The site on this bacterial papain-like protein, a peptidase C1A domain, poses a mixed chemical problem. Built largely from loops, it sets aromatic and aliphatic side chains among charged ones and exposed backbone groups, so a binder must cover nonpolar surface without stranding polar atoms. The binder here is a 125-residue nanobody, numbered sequentially along its chain, as is the target. Every structure and every effect on binding comes from computation rather than measurement.

Target sequence: MKYKKNFGWVPDIPDRRDFLYSAIRPVVKLPDKTDLREWCSEVEQQGRLGSCTAQALAGNIEFLDKRVDAVYVDVSRLFIYYNERALEGTVDYDSGASLRDGIKTLKKDGTCHEENWPYVISRFDKKPPARCYTEARLHRIESYHRLNTLSEMLTCLTEGYPFVFGFAVYESFESESVKRTGVVHMPKEKERVIGGHAVMAIGYDRQKKRFLVRNSWGRQWGMDGYFTMPFEYLETLAADFWTIRR

Starting nanobody: QVQLVETGGGLVQTGGSLRLSCKASGRTSGILGMGWFRQAPGKERDFVAKIRTYFGSTTYADSVKGRFTISRDNASNMVYLLMNNLKPEDTAVYYCAAARFPSRRGRDPDDYDYWGQGTQVTVSS

Predicted starting complex, target first:
């Protein structure tokens, strides 16, 4: 099998109909550092399910709930994962999904509380009950915008909002060093891609030229569930950069 | 699930130009890199050029730099290779290739997931 890991990110390409962050980008001075962790929910564990897009998007919604609405809500990751695969026609298996499709379902269907559709991996192919969809329609996003440049990524974070993205996972991402420290380096020349993963960026350091990123592999992994990644990694080995607004 | 079809090959004189086209069809969402390779008789498949879908950066083999230009049109799912100042050494079957994930190297055939059938380019003296 060419890719030995099913993390869950299905890459997508730019579409001329995408709403662009450039259209809503504020004029701001970029500080040397931004760190939005105080607004992040607790780091989740996706387990064996290829639900990384749903994990990243749920985390983004929980961020917005806390920072914008001053509420603490635990968003159903399994609800999002089912709906993004329903849009793609792949509900019957653990296919992963694209971030754009996940975001479209946040606008169309919304989100429901985790307690109403808990993260029970064996139920990933079961359609959530009607009461979840009724609840979810009250909790939809208002807008979403594609980021196209490093400058837009830094500006989005400076403005106080995260963005989600996908990246090619190389062998060293799973090294003991990264597991222990959360410090990701550019892959070495002989490394191979082992899969694609989707995550949420929540900070940066311009002096070190690194993003601060939230993972979905539990708090024991990396830097309390977070990692740092070079600017170059997002510029060359990543795609599908999206920011959402309530 | 993804099909790639090359067109534009043919016979051309030394110093001439050709433009190769590659149409991607099927489940083309999730194609983040495209490239061209070529294979002369009795030789291995060699890297020619690549382009990333998202940021549009391009990379060329040293032997074609300054003569070949890779470009893309996402609206039509097309990738092009404009070949100028062609030499007999450019004679080969040219293959379009596509990758699901971004790759740092992208010069190795093993970095690509889908391949076209190829189109013949022959450069006469």
């Amino acid at each position: 099998m060419k890719y030995k890991k099913n993390f869950g990110w299905v890459p997508d390409i730019p579409d001329r109909r995408d709403f662009l962050y450039s259209a809503i980008r504020p004029v701001v001075k970029l500080p040397d550092k931004t760190d939005l962790r105080e607004w992040c929910s607790e780091v989740e564990q996706q387990g064996r399910l290829g639900s990384c897009t749903a994990q990243a998007l749920a985390g983004n919604i929980e961020f917005l709930d806390k920072r914008v609405d001053a509420v603490y809500v635990d968003v159903s990751r399994l609800f999002i994962y089912y709906n993004e695969r329903a849009l793609e026609g792949t509900v019957d298996y653990d296919s992963g999904a694209s971030l754009r499709d996940g975001i479209k379902t946040l606008k169309k269907d919304g989100t429901c509380h985790e307690e109403n559709w808990p993260y029970v991996i064996s139920r990933f192919d079961k359609k959530p009950p009607a009461r979840c969809y009724t609840e979810a329609r009250l909790h939809r996003i208002e807008s979403y915008h594609r980021l196209n440049t490093l400058s837009e990524m830094l500006t989005c974070l400076t403005e106080g909002y995260p963005f989600v993205f996908g990246f090619a996972v190389y062998e060293s991402f799973e090294s003991e060093s990264v597991k222990r420290t959360g410090v990701v380096h550019m892959p070495k020349e002989k490394e191979r891609v082992i899969g694609g993963h989707a995550v949420m960026a929540i900070g940066y350091d311009r002096q070190k030229k690194r993003f601060l990123v939230r993972n979905s592999w539990g708090r024991q992994w990396g830097m309390d569930g977070y990692f740092t990644m070079p600017f170059e990694y997002l510029e060359t080995l990543a795609a599908d950069f999206w920011t959402i607004r309530r | 699930q993804v099909q790639l079809v090359e067109t534009g090959g043919g016979l051309v004189q030394t110093g001439g130009s050709l433009r190769l086209s590659c149409k991607a069809s099927g489940r083309t969402s999730g194609i983040l890199g495209m490239g061209w390779f070529r294979q002369a008789p009795g030789k291995e498949r060699d890297f020619v050029a690549k382009i990333r879908t998202y940021f549009g950066s391009t990379t060329y083999a040293d032997s074609v730099k300054g003569r070949f230009t890779i470009s893309r049109d996402n609206a039509s799912n097309m990738v092009y290779l404009l070949m100028n100042n062609l030499k007999p050494e450019d004679t080969a079957v040219y293959y379009c290739a596509a990758a699901r994930f971004p790759s740092r190297r992208g010069r190795d055939p093993d970095d690509y997931d889908y391949w076209g059938q190829g189109t013949q380019v022959t450069v006469s003296s």

The first variant carries Y54F in the binder's CDR2. Y54 lies against target P14, R146, A239, D240 and F241 and hydrogen bonds to the backbone of L147 and F241. The predicted effect on binding is unfavorable, and the starting design is kept. The variant cannot be placed reliably, so its contacts are unknown. Since only the hydroxyl is removed, that group probably helps hold the ring against the target backbone.

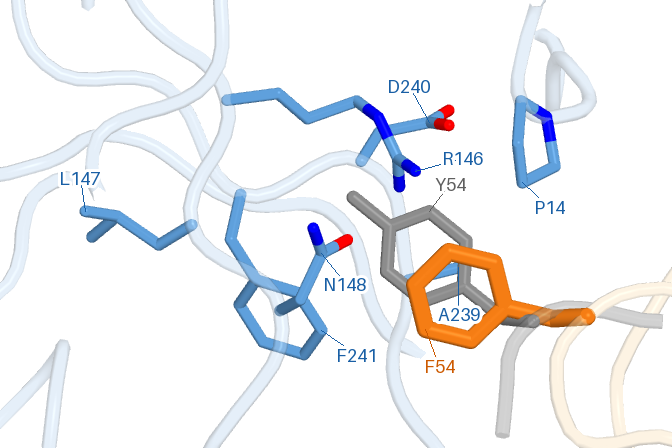
Y54F near target P14, R146, L147, D240 and F241, with the old side chain in gray, the new one in orange and target residues in blue. Throughout, dashed lines are the polar contacts of just the one model drawn; only those that persist from model to model count as bonds in the text.

F101E alters CDR3, where the phenyl ring is surrounded by target Y3, W9, P11, V193, G195 and G196. Predicted affinity falls far below that of the starting design, and F101 stays. No dependable binding geometry emerges. A carboxylate would likely lose its water in this largely nonpolar pocket without finding a countercharge.

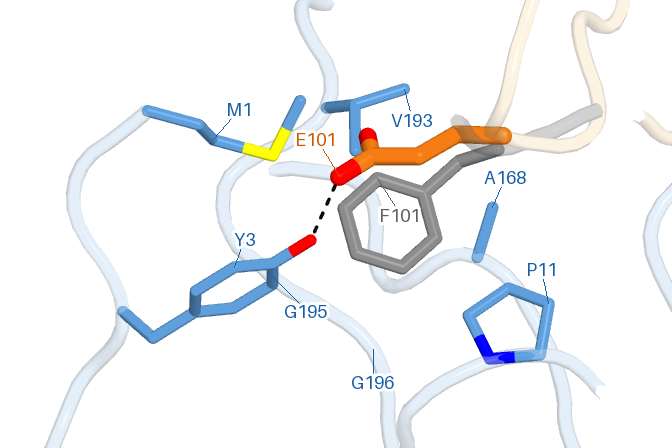
F101E among target Y3, P11, V193, G195 and G196.

G30V adds a side chain in CDR1, where the glycine makes a backbone-to-backbone hydrogen bond with target P11. Computed binding moves upward, and this variant becomes the best design so far. V30 only grazes target V10 and P11, and the original bond is gone, but binder S29 now pairs its backbone with that of target I13. In CDR3, R105 loses a hydrogen bond to the backbone of target E189 and is no longer close to the like charge of R192. The benefit may come from these rearrangements more than from packing by the valine.

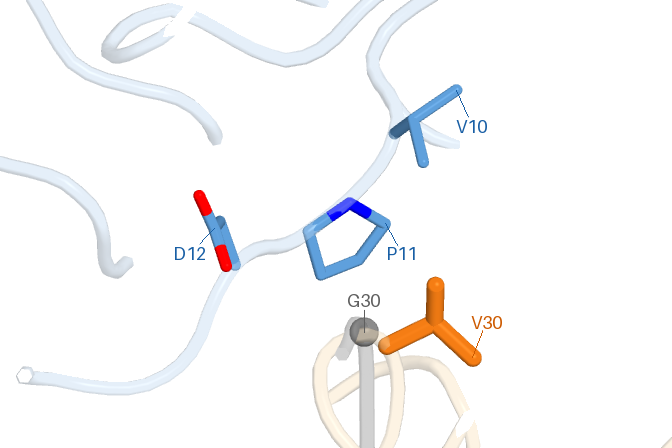
G30V beside target V10, P11 and D12.

On the G30V background, T53K replaces a CDR2 threonine that rests on target I13 and P14. The substitution is predicted to weaken binding and is dropped. K53 keeps the I13 contact but loses P14, while binder D113 gains a contact with target K2. A compact, branched residue appears to fit this nonpolar patch better than a long, charged one.

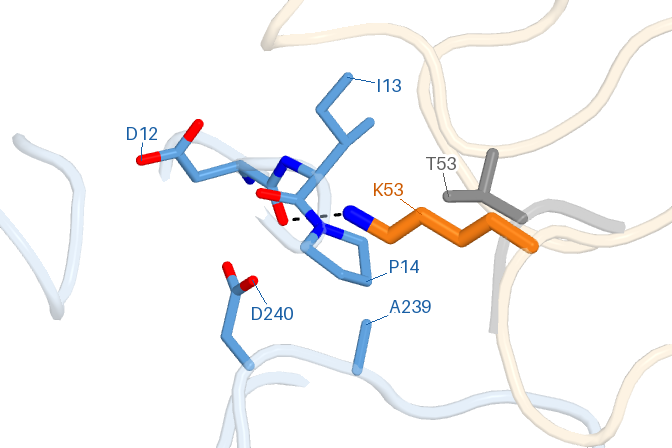
T53K with target D12, I13, P14 and D240.

Y112A truncates a CDR3 residue whose link to the target is a backbone hydrogen bond to K2. Modelled affinity stands about level with that of the best design so far, which remains G30V. Alanine makes the same bond, suggesting that the ring contributes little directly to the interface.

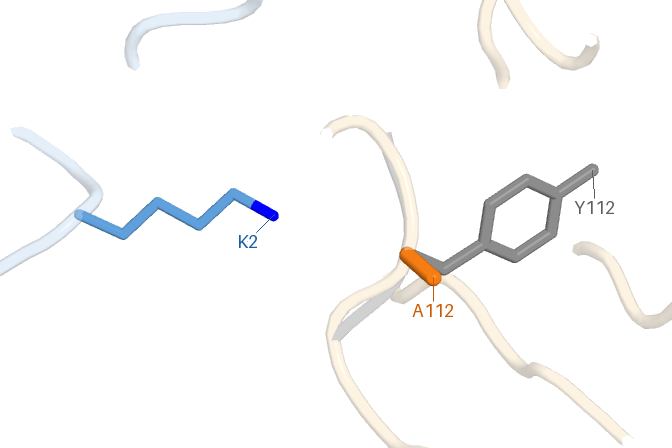
Y112A next to target K2.

D111W changes the neighboring CDR3 position, where aspartate at this stage only brushes target K2. Binding shifts downward in the prediction, so D111 is retained. The tryptophan reaches target Y170, E191, R192 and V193, and binder R105 regains its bond to the E189 backbone. However, the backbone of binder R104 loses its hydrogen bond to Y170. That loss, or the removal of a negative charge near a basic part of the target, may outweigh the added packing.

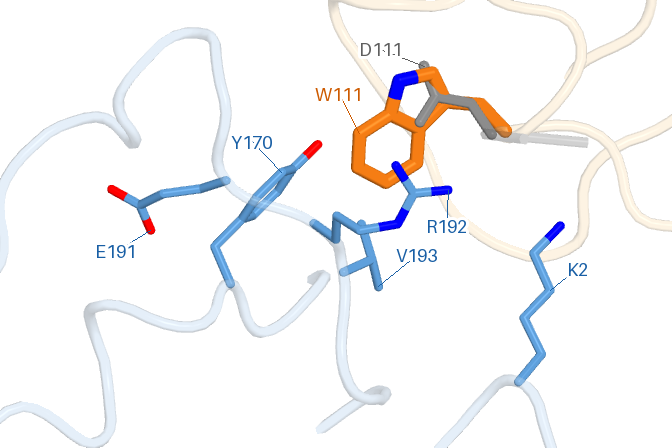
D111W with target K2, Y170, E191, R192 and V193.

R105Y replaces a CDR3 arginine that now lies against target E189 and forms a salt bridge with it. The computed effect is favorable, making G30V+R105Y the best design so far. Y105 rests on both K188 and E189, and binder P102 gains a contact with target A168. A neutral ring may cover the aliphatic parts of these oppositely charged side chains well enough to repay the lost salt bridge.

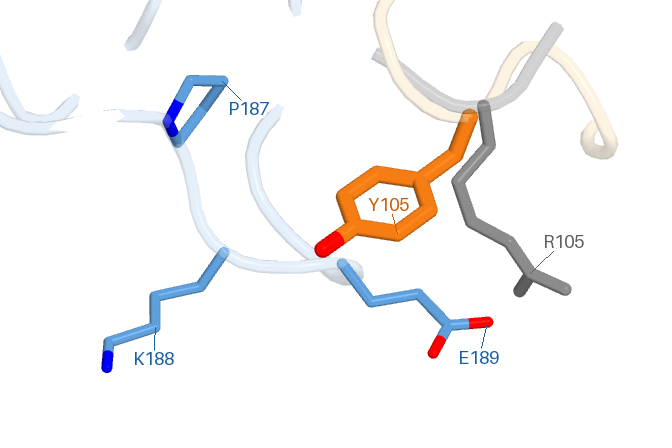
R105Y alongside target P187, K188 and E189.

D108E lengthens a CDR3 aspartate that contacts target R192 and forms a salt bridge to it. Expected affinity is about equal to that of G30V+R105Y, and the substitution is not carried forward. E108 makes only marginal contact with R192, while binder Y54 gains a hydrogen bond to the backbone of target D240. Either these changes offset each other or this salt bridge is worth little.

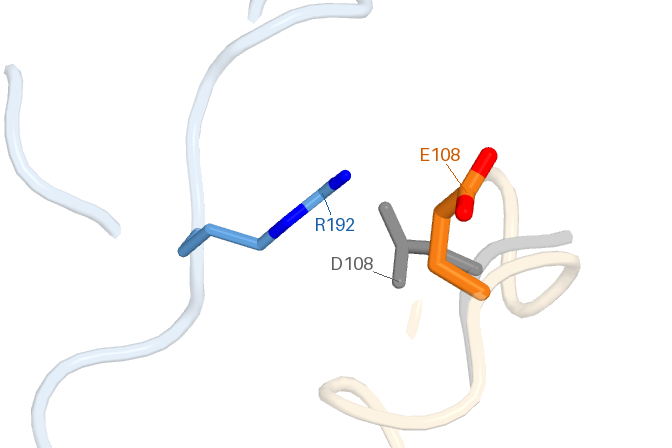
D108E near target R192.

R100I exchanges a CDR3 arginine that only skims target Y3 and P11. Predicted binding strengthens, and the best design so far becomes G30V+R105Y+R100I. The isoleucine sits directly against P11. A compact hydrocarbon side chain plausibly suits the proline ring better than a flexible, charged one with no acidic partner on the target.

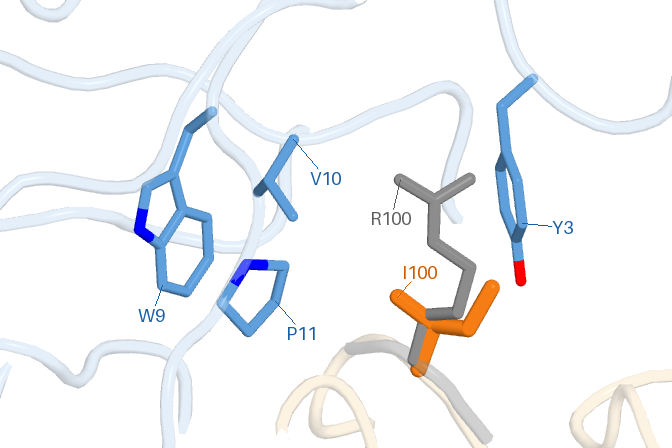
R100I with target Y3, W9, V10 and P11.

F101R places a positive charge where the phenyl ring contacts target Y3, W9, P11, V193, G195 and G196. The predicted effect is strongly unfavorable, and the substitution is discarded. As with glutamate, the complex cannot be modelled with confidence. The pocket seems to accept neither sign of charge in place of the ring.

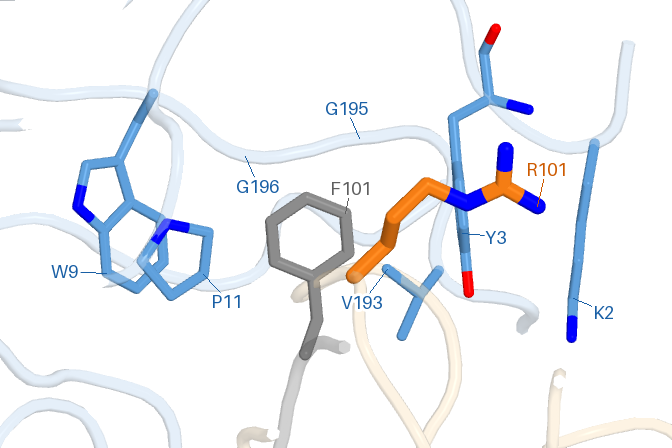
F101R, laid onto the earlier design's pose, among target Y3, W9, P11, V193, G195 and G196.

P102V changes the adjacent CDR3 residue, which sits against target A168 and L237. Modelled affinity drops below that of the best design so far, so the proline stays. Valine comes near A168, Y170, V193, T236 and L237 but engages them only lightly. Proline probably supplies both a closer fit and a backbone constraint that shapes the loop.

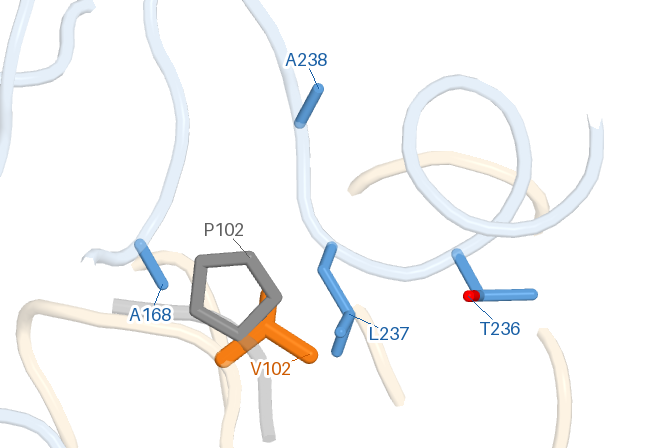
P102V with target A168, T236, L237 and A238.

R104W replaces a CDR3 arginine with several roles. It lies along target M186, P187 and L237, hydrogen bonds to the P187 backbone and forms a salt bridge with E232, while its own backbone bonds to Y170. Computed binding turns sharply downward, and R104 is kept. Tryptophan contacts Y170 and L237 but reproduces none of the polar interactions. Binder Y112 and D113 also lose their hydrogen bonds to target K2 and Y3. The site appears to need arginine's long aliphatic stem and charged, hydrogen-donating tip, and the disturbance seems to spread along CDR3.

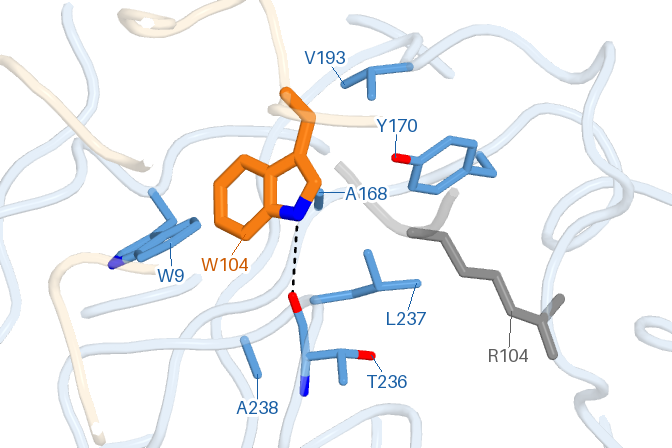
R104W, with the old binder laid onto the new pose, near target W9, Y170, V193 and L237.

F101L puts an aliphatic side chain into the pocket that the phenyl ring occupies between target Y3, W9, P11, V193, G195 and G196. The substitution is predicted to be strongly detrimental and is not adopted. Once again no reliable placement is found. Leucine is uncharged, so charge alone cannot account for the results at this position. More likely the pocket needs the size and flat aromatic face that glutamate, arginine and leucine all lack.

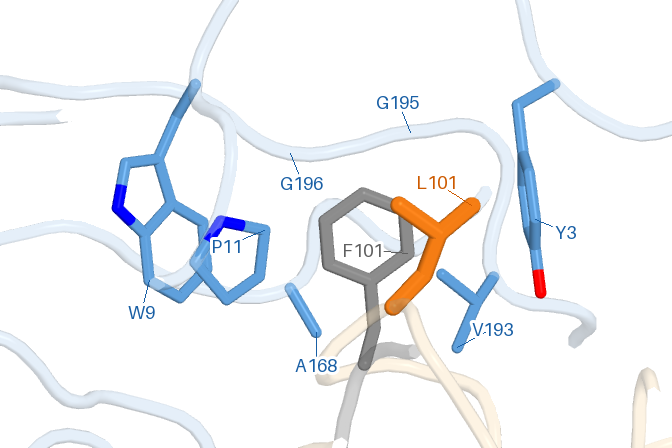
F101L, laid onto the earlier design's pose, among target Y3, W9, P11, V193, G195 and G196.

Y112L revisits the tyrosine whose backbone bonds to target K2. Expected affinity is lower than that of the best design so far, and Y112 remains. The K2 bond survives, but binder L32 loses contact with target A239, and binder R104 loses both its packing and its hydrogen bond at P187. The local contacts do not explain why leucine is costly when alanine, on an earlier background, is not. An indirect effect on loop shape is possible.

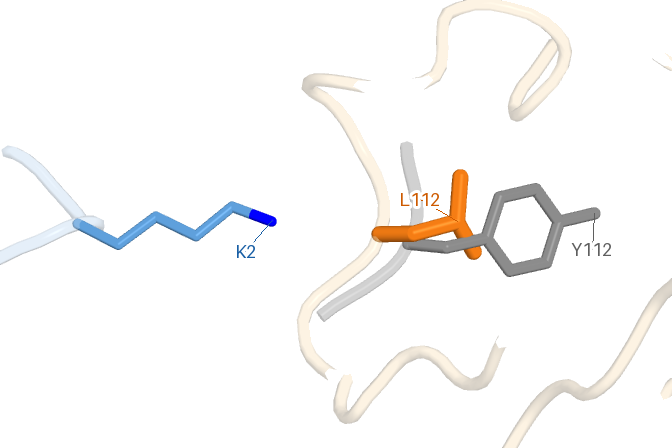
Y112L next to target K2.

I100Y enlarges the CDR3 residue that rests on target P11. Binding declines steeply in the prediction, so I100 is retained. The tyrosine contacts Y3 instead of P11. New contacts form between binder Y54 and target R146 and between binder F101 and target A168, and binder D110 gains a salt bridge with R192. Against these, binder P102 leaves A168, and R104 loses its Y170 hydrogen bond and its packing on P187. The larger ring probably displaces the central stretch of CDR3.

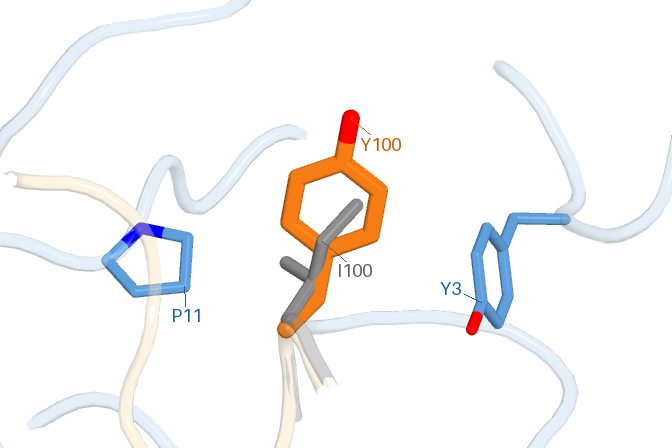
I100Y with target Y3 and P11.

The best design overall is G30V+R100I+R105Y. It is predicted to bind far better than the starting nanobody, although its modelled interface carries only moderate confidence.

Final nanobody: QVQLVETGGGLVQTGGSLRLSCKASGRTSVILGMGWFRQAPGKERDFVAKIRTYFGSTTYADSVKGRFTISRDNASNMVYLLMNNLKPEDTAVYYCAAAIFPSRYGRDPDDYDYWGQGTQVTVSS

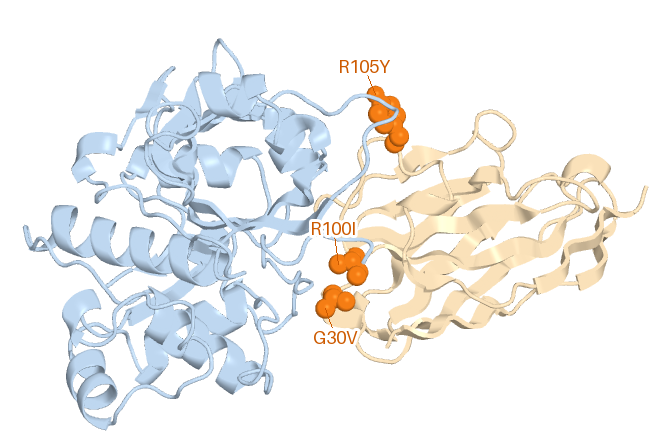
The whole final complex, with the target in pale blue, the binder in pale orange and the side chains of V30, I100 and Y105 as orange spheres.

The predictions favor an interface built around binder F101 and R104: a flat aromatic ring in the target pocket lined by Y3, W9, P11 and V193, and an arginine that runs along M186 and P187 and pairs with E232. Around these, they favor compact isoleucine at 100 against target P11, proline at 102 against A168 and L237, and tyrosine at 105 over K188 and E189. In CDR2 they favor a hydroxyl-bearing ring at 54 near target D240 and F241 and a small residue such as threonine at 53 on I13 and P14. In CDR1 they prefer valine to glycine at 30, accompanied by backbone pairing of S29 with target I13.

Binder position 108 tolerates either acid, and 112 tolerates alanine but not leucine. The predictions argue against a charge or leucine at 101, lysine at 53, and bulky aromatics at 100, 104 or 111. Added contacts are not favored in themselves, particularly when they come at the expense of R104's hold on target Y170 and P187.